# Minibinder designs against a DUF35 domain-containing protein

The target is a DUF35 domain-containing protein from Actinomycetes.

Target sequence: MTTEPLPLDDLTDPVVLWRASDGEPARLLGSRCRTCDARAFPSRSLCFGCLGTDLEPLALGPAGVLYSYSTVRVSASRAVPYTLGYVDLPEGPRVLAELGGDPDRYRPDQPVHLAVAADGSWSFVPAEEAPHE

Starting binder sequence: GFFFFFFDFEFLKSYPEFKSAYEKIKKLAENGKYKKAEKLAILTLELIKKKSPKKEKIKIYEFFNNLLWQIYLLNR

Predicted complex (target, then binder):
């Protein structure tokens, strides 16, 4: 687990999961501008609100609200179907992420929760399906 | 395909070199060439830093960062 934000200009292998300690739920790691309070995910090294560079790490979620989603059913390059969605997190950012679980069970405005598998992969799932929440 | 309606790229019409870069990155990703798509997106971000010093830099930079993020998600 890492607590350091990745540079915006070099997102080839970002580290986006964060934990306060081994017993705490995993959260996403974004950034907050200390000048204008703009909040972003993934972490930024340049503020998109004020162009400042005084940014600090910001832990996000793990609970959120599903804003919108789309299930991809035709792809030349990866197994289908898969579902991507925008999730609104209480700290402010709207996050594009993969949605796990049954794609037929998603609804707009549904509560969702970050889920992290044993191999470190992550997605959002309906909150009633989250193992800890 | 690969990229769904979540991307708004209308403003790129005013920036032909970045529109061309987007189309190349999109084609690479649609063909499953995610590592090449990532590398071209990073090179494009470097060019934006060199050529676009003000608010235009932010908007174009944000666009290609969001594109790179989606490619990262699909390559996991």
């Amino acid at each position: 687990m890492t607590t350091e934000p990745l540079p915006l200009d070099d997102l080839t292998d970002p580290v986006v999961l964060w934990r306060a300690s081994d017993g705490e739920p995993a959260r996403l790691l974004g950034s907050r501008c200390r000048t204008c309070d703009a909040r972003a995910f993934p972490s930024r090294s340049l503020c998109f609100g004020c162009l400042g560079t005084d940014l600090e790490p910001l832990a996000l979620g793990p609970a959120g609200v599903l804003y919108s989603y789309s299930t991809v059913r035709v792809s030349a390059s990866r197994a289908v179907p898969y579902t991507l969605g925008y999730v609104d997190l209480p700290e402010g950012p709207r996050v594009l992420a993969e949605l796990g679980g049954d794609p037929d069970r998603y609804r707009p405005d549904q509560p969702v929760h970050l889920a992290v598998a044993a191999d470190g992969s992550w997605s959002f799932v309906p909150a009633e399906e989250a193992p800890h929440e | 395909g690969f990229f769904f309606f979540f991307f708004d790229f209308e403003f790129l019409k005013s920036y032909p070199e970045f529109k061309s870069a987007y189309e190349k990155i999109k084609k690479l990703a649609e063909n499953g060439k995610y590592k090449k798509a990532e590398k071209l997106a990073i090179l494009t971000l470097e060019l934006i830093k060199k050529k676009s010093p003000k608010k235009e830099k932010i908007k174009i930079y944000e666009f290609f960062n969001n594109l790179l993020w989606q490619i990262y998600l699909l390559n996991r």

All structures and effects on binding described here are computed, and none has been tested by experiment.

## 1. Asn66Ser and Gln70Asp

Both mutations fall in binder helix 5, where Asn66 grazes target Arg44 and Gln70 rests against target Leu96. With the pair introduced, predicted affinity falls sharply, and the starting design remains the baseline.

The variant cannot be reliably placed on the target. A carboxylate beside a leucine may be costly to strip of water, although the serine could also contribute.

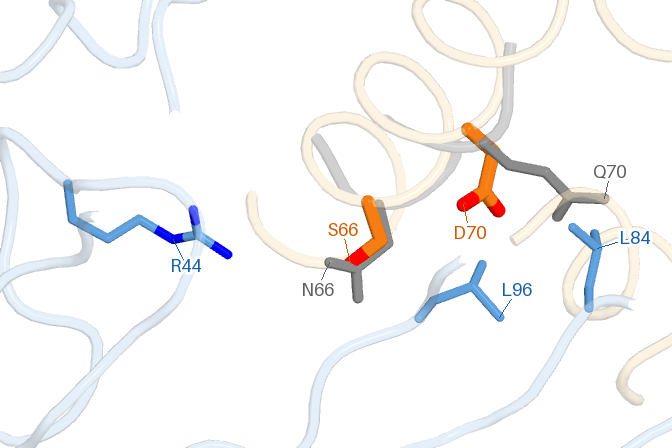
Gln70Asp and Asn66Ser, laid onto the earlier pose, with old side chains in gray, new ones in orange and target Arg44, Leu84 and Leu96 in blue. Each close-up shows one of several predicted models, with close polar atoms joined by dashes; some don't hold up in repeat predictions, and the text doesn't count them.

## 2. Ile58Tyr and Glu62Tyr

Earlier in helix 5, binder Ile58 touches target Phe48 and Leu51, and Glu62 lies against the same Phe48. These mutations are expected to weaken the complex and are set aside.

Tyr58 meets target Gly49 and Leu51 but leaves Phe48, which Tyr62 still touches. Binder Arg76 also loses its salt bridge to target Glu98. The added bulk may disturb how the whole helix sits.

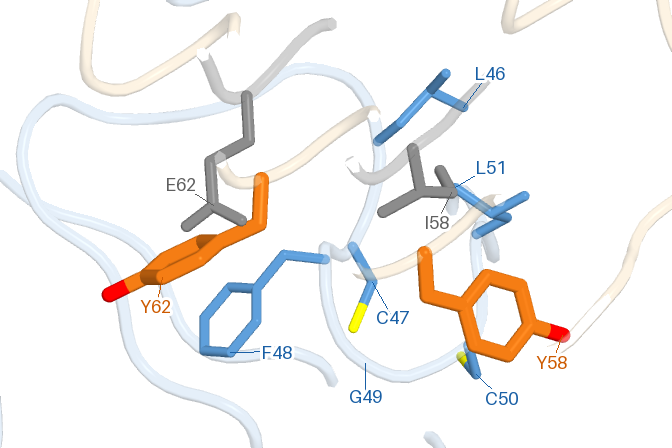
Ile58Tyr and Glu62Tyr beside target Phe48, Gly49 and Leu51.

## 3. Glu30His and Leu68Met

Binder Glu30, in helix 3, only brushes target Ala76, while Leu68, in helix 5, contacts target Leu11. After these mutations, the binder shows a predicted loss in affinity, so the baseline stands.

Met68 keeps the Leu11 contact, His30 has no persistent partner, and binder Phe6 parts from target Tyr86. These small differences do not clearly explain the loss.

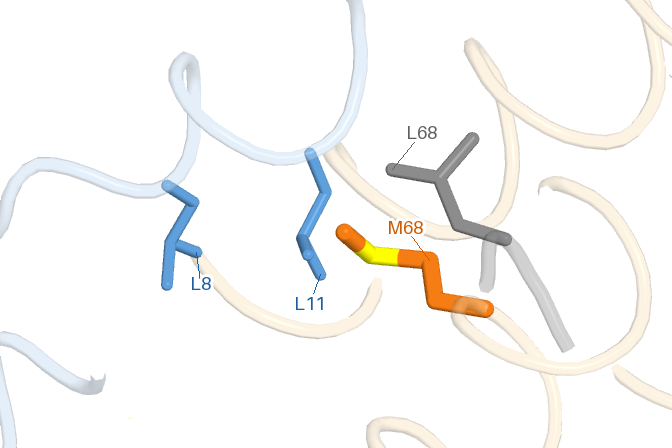
Leu68Met near target Leu8 and Leu11.

## 4. Phe4Gly

Binder Phe4, in helix 1, makes no lasting contact with the target. With Phe4Gly introduced, modeled affinity holds steady, and the mutation is not kept.

Gly4 has no partner either, so the ring appears dispensable. Nearby, binder Phe6 gains a contact with target Leu84 and a backbone hydrogen bond to Tyr86, without a clear net benefit.

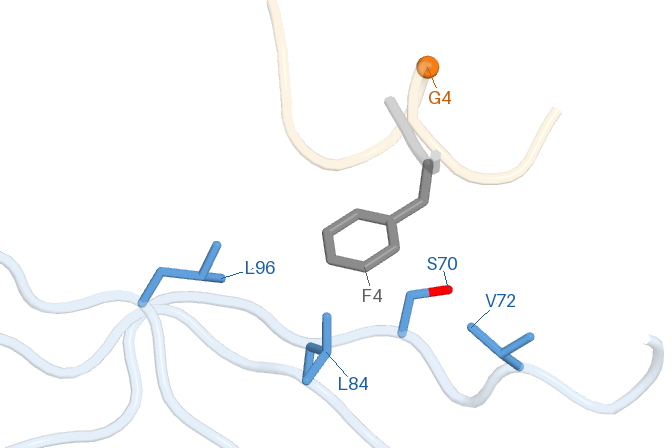
Phe4Gly with target Ser70, Val72, Leu84 and Leu96.

## 5. Leu73Asn

Near the end of helix 5, binder Leu73 nestles against target Leu96, Ala97 and Trp122. Leu73Asn is expected to weaken the complex greatly, and leucine stays.

No dependable binding arrangement emerges. Asparagine is close to leucine in size, but its amide needs hydrogen-bond partners that this nonpolar patch probably cannot supply.

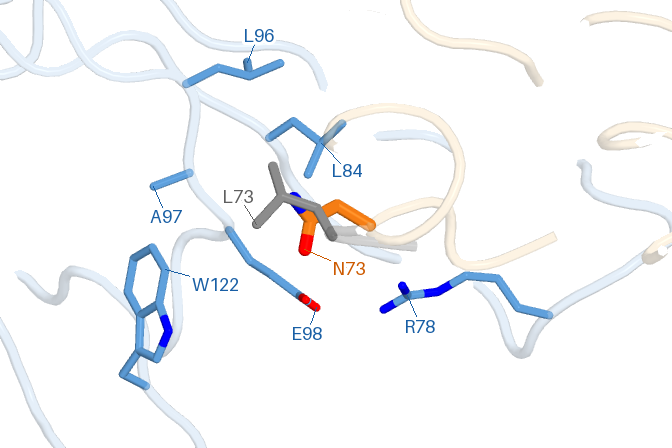
Leu73Asn, laid onto the earlier pose, among target Leu96, Ala97 and Trp122.

## 6. Leu74Ile and Arg76Ile

Binder Leu74 contacts target Tyr82 and forms a backbone hydrogen bond with Arg78. The binder's terminal Arg76 makes a salt bridge with target Glu98, lies against Trp122 and hydrogen-bonds to its backbone. After both become isoleucine, the binder shows a large predicted loss in affinity, and neither mutation is retained.

The binder's position becomes uncertain. Isoleucine cannot replace arginine's polar bonds, and its β-branch may fit poorly at position 74. Either could be responsible.

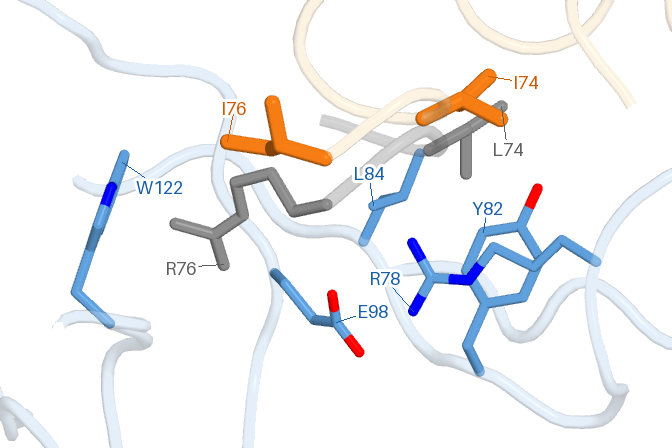
Leu74Ile and Arg76Ile with target Arg78, Tyr82, Glu98 and Trp122.

## 7. Tyr34Leu

In helix 4, binder Tyr34 leans on target Ser77 and hydrogen-bonds to it. With Tyr34Leu introduced, computed affinity is about the same, and the baseline keeps tyrosine.

Leu34 still touches Ser77 without the hydrogen bond, and binder Phe6 loses its contact with target Tyr86. The bond seems to add little, perhaps because water serves equally well as a partner.

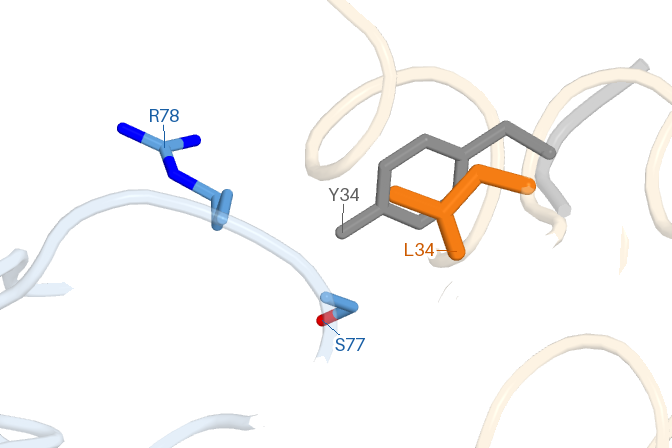
Tyr34Leu beside target Ser77 and Arg78.

## 8. Asn65Phe

Binder Asn65, midway along helix 5, makes only glancing contact with target Leu8. Asn65Phe is expected to strengthen the complex, and this design becomes the baseline.

The ring reaches target Leu8, Asp9, Pro42, Arg44 and Phe48, bridging the N-terminal loop and the loop around Pro42. It likely buries surface that the small amide left open. Binder Lys49 also gains a hydrogen bond to target Ser45.

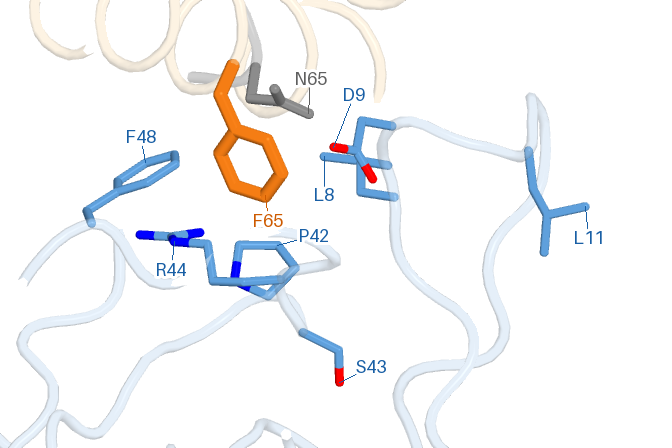
Asn65Phe among target Leu8, Asp9, Pro42, Arg44 and Phe48.

## 9. Leu43Lys and Gln70Met

Binder Leu43, in helix 4, has no regular target partner, and Gln70 sits against target Leu96. After these mutations, the binder shows a predicted gain in affinity, and both are carried into the baseline.

Lys43 stays clear of the target, while Met70 spans target Leu84 and Leu96. The binder shifts, bringing its Phe2 onto target Ser70, Val72 and Tyr82 and breaking the bond from its Lys49 to target Ser45. A nonpolar side chain plausibly suits the leucines, consistent with the aspartate in design 1, but neither mutation is tested alone.

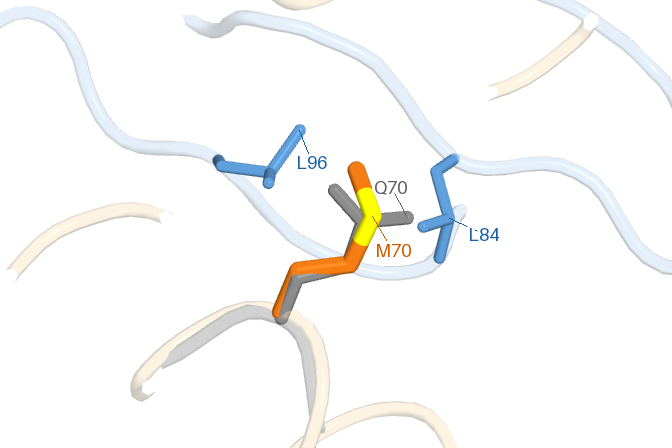
Gln70Met against target Leu84 and Leu96.

## 10. Phe2Ile and Lys49Leu

In helix 1, binder Phe2 now covers target Ser70, Val72, Tyr82 and Leu84, whereas Lys49, in helix 4, has no stable contact. With both mutations introduced, predicted affinity rises, and the baseline takes them on.

Ile2 retains target Val72, Tyr82 and Leu84, and Leu49 reaches target Leu6 and Leu8. Binder Phe6 gains target Tyr69, binder Glu46 meets target Leu8, and binder Tyr61 hydrogen-bonds to the backbone of target Asp9. Better coverage of the leucine-rich N-terminal loop is a likely benefit, though Ile2 may share the credit.

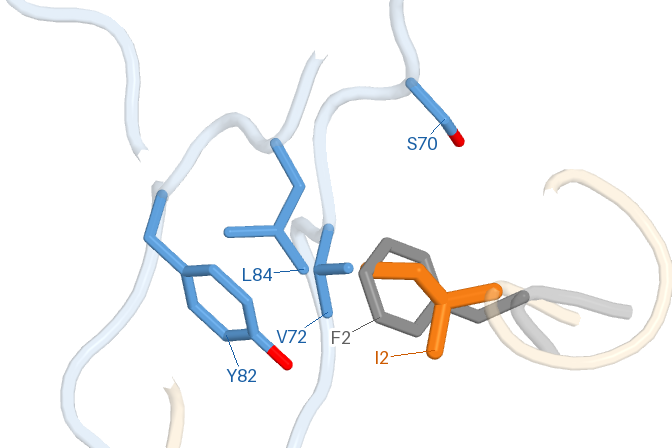
Phe2Ile with target Ser70, Val72, Tyr82 and Leu84.

## 11. Tyr61Leu and Phe65Arg

Binder Tyr61 touches target Leu8 and Leu46 and bonds to the Asp9 backbone. A helical turn away, Phe65 now contacts target Asp9, Leu11, Pro42 and Arg44. Replacing both is expected to weaken the complex, so the aromatics remain.

Leu61 touches target Leu46 and Phe48 but lacks the hydrogen bond. Arg65 lies against target Phe48 and Arg44, bringing positive charges together. Repulsion and loosened helix 1 contacts probably outweigh a new salt bridge from binder Lys35 to target Asp13.

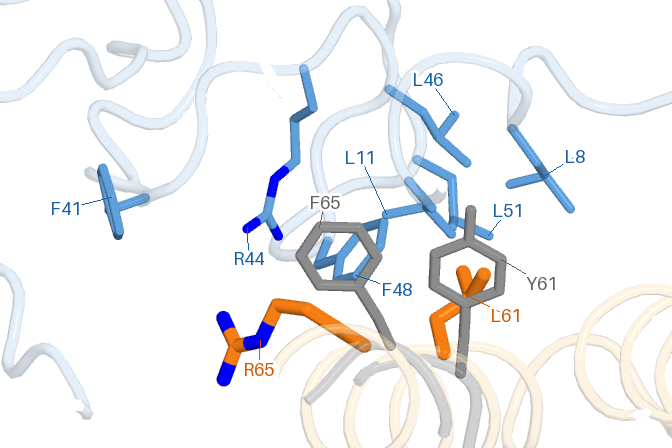
Tyr61Leu and Phe65Arg near target Leu8, Arg44, Leu46 and Phe48.

## 12. Glu62Phe and Leu74Met

Binder Glu62 rests on target Phe48, and Leu74 engages target Tyr82 and Arg78. After these mutations, the binder shows a modeled loss in affinity, and the baseline is unchanged.

Phe62 finds no partner beyond Phe48. Met74 only skims target Ser77, Arg78 and Tyr82 and loses the backbone hydrogen bond, while binder Ile2 leaves target Tyr82 and Leu84. Leucine's shape may seat the helix end better, but an effect of Phe62 cannot be excluded.

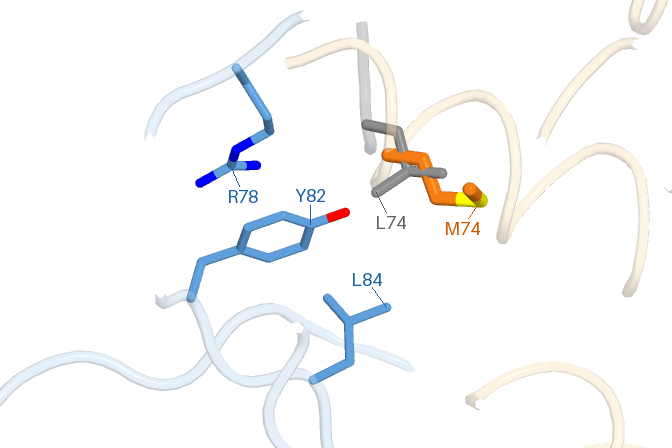
Leu74Met beside target Arg78, Tyr82 and Leu84.

## 13. Ile2Phe and Phe65Asn

These mutations restore starting residues where binder Ile2 touches target Val72, Tyr82 and Leu84, and Phe65 bridges the target's loops. With both introduced, predicted affinity falls, and the reversions are dropped.

Phe2 has no consistent contact here, and binder Phe5 leaves target Ser68, Tyr69 and Ser70. Asn65 hydrogen-bonds to target Arg44 and touches Phe48, but gives up Asp9, Leu11 and Pro42. As in design 8, the ring seems to fill this site better than the amide.

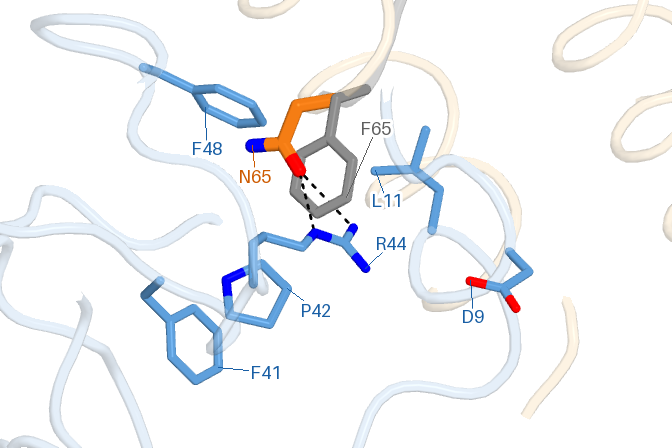
Phe65Asn with target Asp9, Leu11, Pro42, Arg44 and Phe48.

## 14. Leu73Val and Leu74Ala

Binder Leu73 contacts target Leu96, Ala97 and Trp122, Leu74 contacts target Tyr82, and both form backbone hydrogen bonds with target Arg78. Shortening the pair is expected to weaken the complex severely, and both leucines are kept.

Val73 touches only target Leu84, Ala74 scarcely reaches Arg78, and the hydrogen bonds disappear. Helix 1 loses contacts too. Nonpolar character is apparently insufficient without the reach to fill these sites.

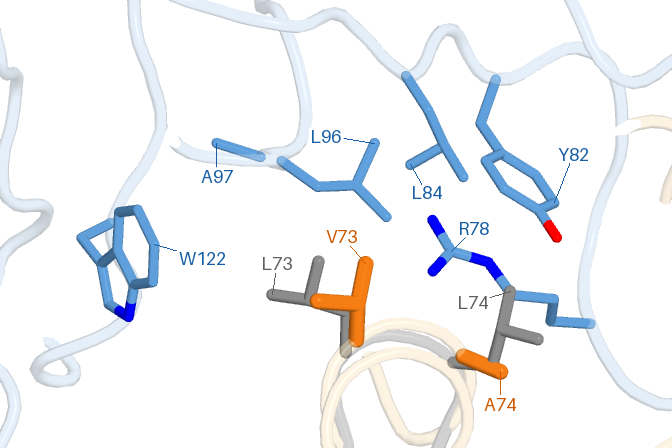
Leu73Val and Leu74Ala with target Arg78, Tyr82, Leu84, Leu96 and Trp122.

## 15. Leu74Asp

This mutation changes only binder Leu74, the neighbor of target Tyr82 and Arg78. After Leu74Asp, the binder shows a steep predicted loss in affinity, leaving the baseline in place.

Asp74 hydrogen-bonds to target Ser77 and Tyr82, but the backbone bond to Arg78 goes, and binder Ile2 and Phe5 lose contacts with the target's strands. The new bonds probably cannot repay the lost hydrophobic contact and the cost of desolvating a charge.

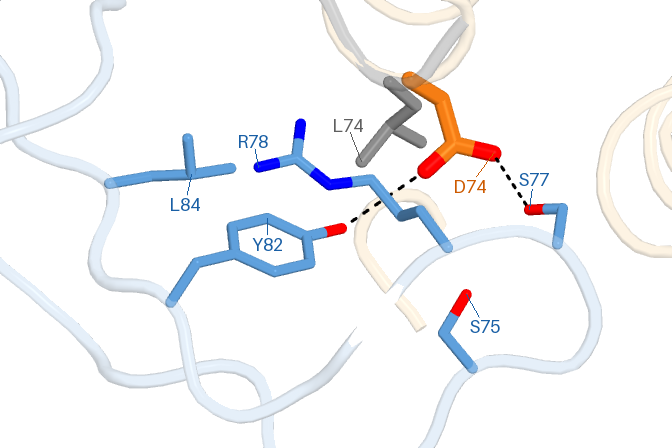
Leu74Asp near target Ser77, Arg78 and Tyr82.

## 16. Leu45Met

Binder Leu45, in helix 4, lies against target Leu8. With Leu45Met introduced, computed affinity is essentially level, and the mutation is not adopted.

Met45 makes the same contact, suggesting that either medium-sized nonpolar side chain will serve.

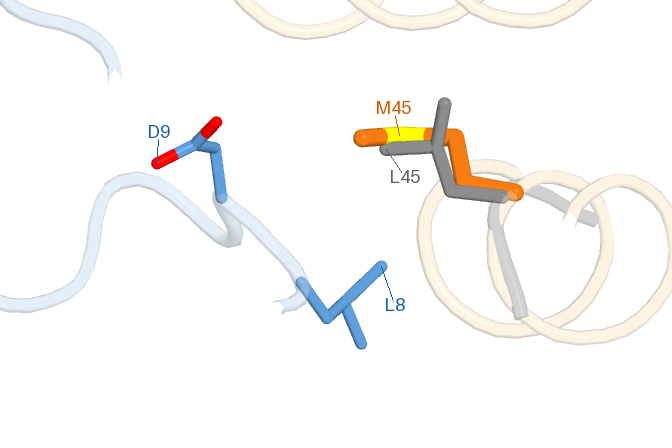
Leu45Met beside target Leu8 and Asp9.

## 17. Lys57Ala and Glu62Arg

In helix 5, binder Lys57 lightly brushes target Leu6 and Leu51, and Glu62 contacts target Phe48. The mutations are expected to leave the complex about as stable as before, and the baseline stands.

Ala57 is out of contact, while Arg62 still lies on Phe48. Binder Glu38 moves close to the like-charged target Asp10. Tolerance of the reversed charge suggests that position 62 acts mainly through its hydrocarbon stem.

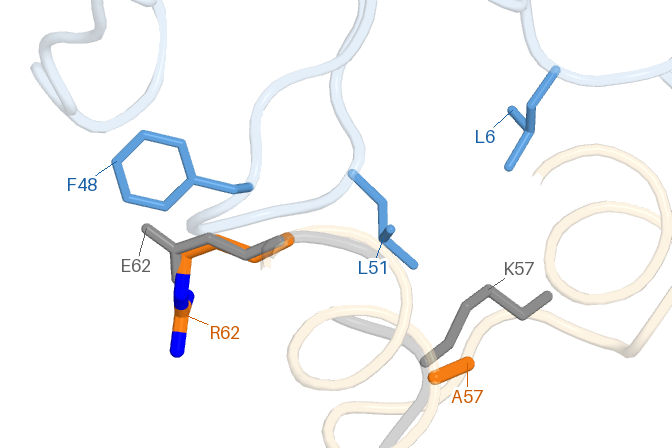
Lys57Ala and Glu62Arg with target Leu6, Phe48 and Leu51.

## 18. Ala29Gly and Leu68Phe

Binder Ala29, in helix 3, grazes target Ser77, and Leu68 touches target Asp10 and Leu11. After these mutations, the binder shows a large predicted loss in affinity, and neither is kept.

Gly29 still grazes Ser77, while Phe68 meets target Leu11 and Thr12. Binder Glu46 and Leu49 lose target Leu8 and Leu6, respectively, and binder Ile2 loses target Tyr82. The ring may displace the N-terminal loop, or glycine may destabilize its helix.

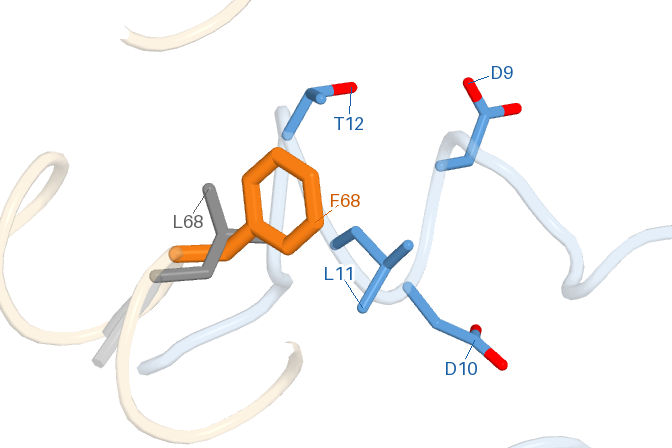
Leu68Phe beside target Asp10, Leu11 and Thr12.

## The final design and what the target favors

Design 10 is the best overall, with a confidently modeled interface and much stronger predicted binding than the start. It carries Phe2Ile, Leu43Lys, Lys49Leu, Asn65Phe and Gln70Met.

Final binder sequence: GIFFFFFDFEFLKSYPEFKSAYEKIKKLAENGKYKKAEKLAIKTLELILKKSPKKEKIKIYEFFFNLLWMIYLLNR

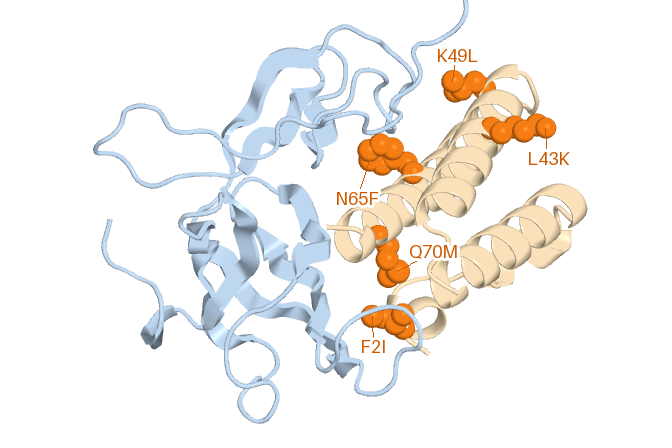
The final complex, with the target in pale blue, the binder in pale orange and side chains that differ from the start as orange spheres.

The predictions favor a largely hydrophobic face on binder helix 5. The clearest preferences, each backed by a single mutation, are phenylalanine at 65 beside target Pro42 and Arg44, leucine at 73 against target Leu96, Ala97 and Trp122, and leucine at 74 against target Tyr82. Binder Trp69 is never varied but sits centrally, among target Leu11, Val16, Phe41, Pro42, Leu96 and Trp122.

Paired mutations give less certain support for methionine at 70 over target Leu84 and Leu96, leucine at 68 beside target Leu11, and isoleucine at 58 on target Phe48 and Leu51. The same holds for binder Tyr61, bonded to the target Asp9 backbone, and binder Arg76, paired with target Glu98.

On the flanks, the models favor nonpolar cover: binder Ile2, Phe5 and Phe6 on the target's strands, and binder Leu45 and Leu49 on its N-terminal leucines. Binder positions 4, 34, 45 and 57 appear tolerant of the substitutions tried, and 62 accepts either charge.

The predictions argue against short polar or acidic side chains at binder positions 70, 73 and 74, shrinking the leucines at 73 and 74, and placing a positive charge beside target Arg44. Designs adding rings at 58, 62 or 68 also fare worse, so the models favor extra bulk chiefly where there is open surface to cover, as at 65.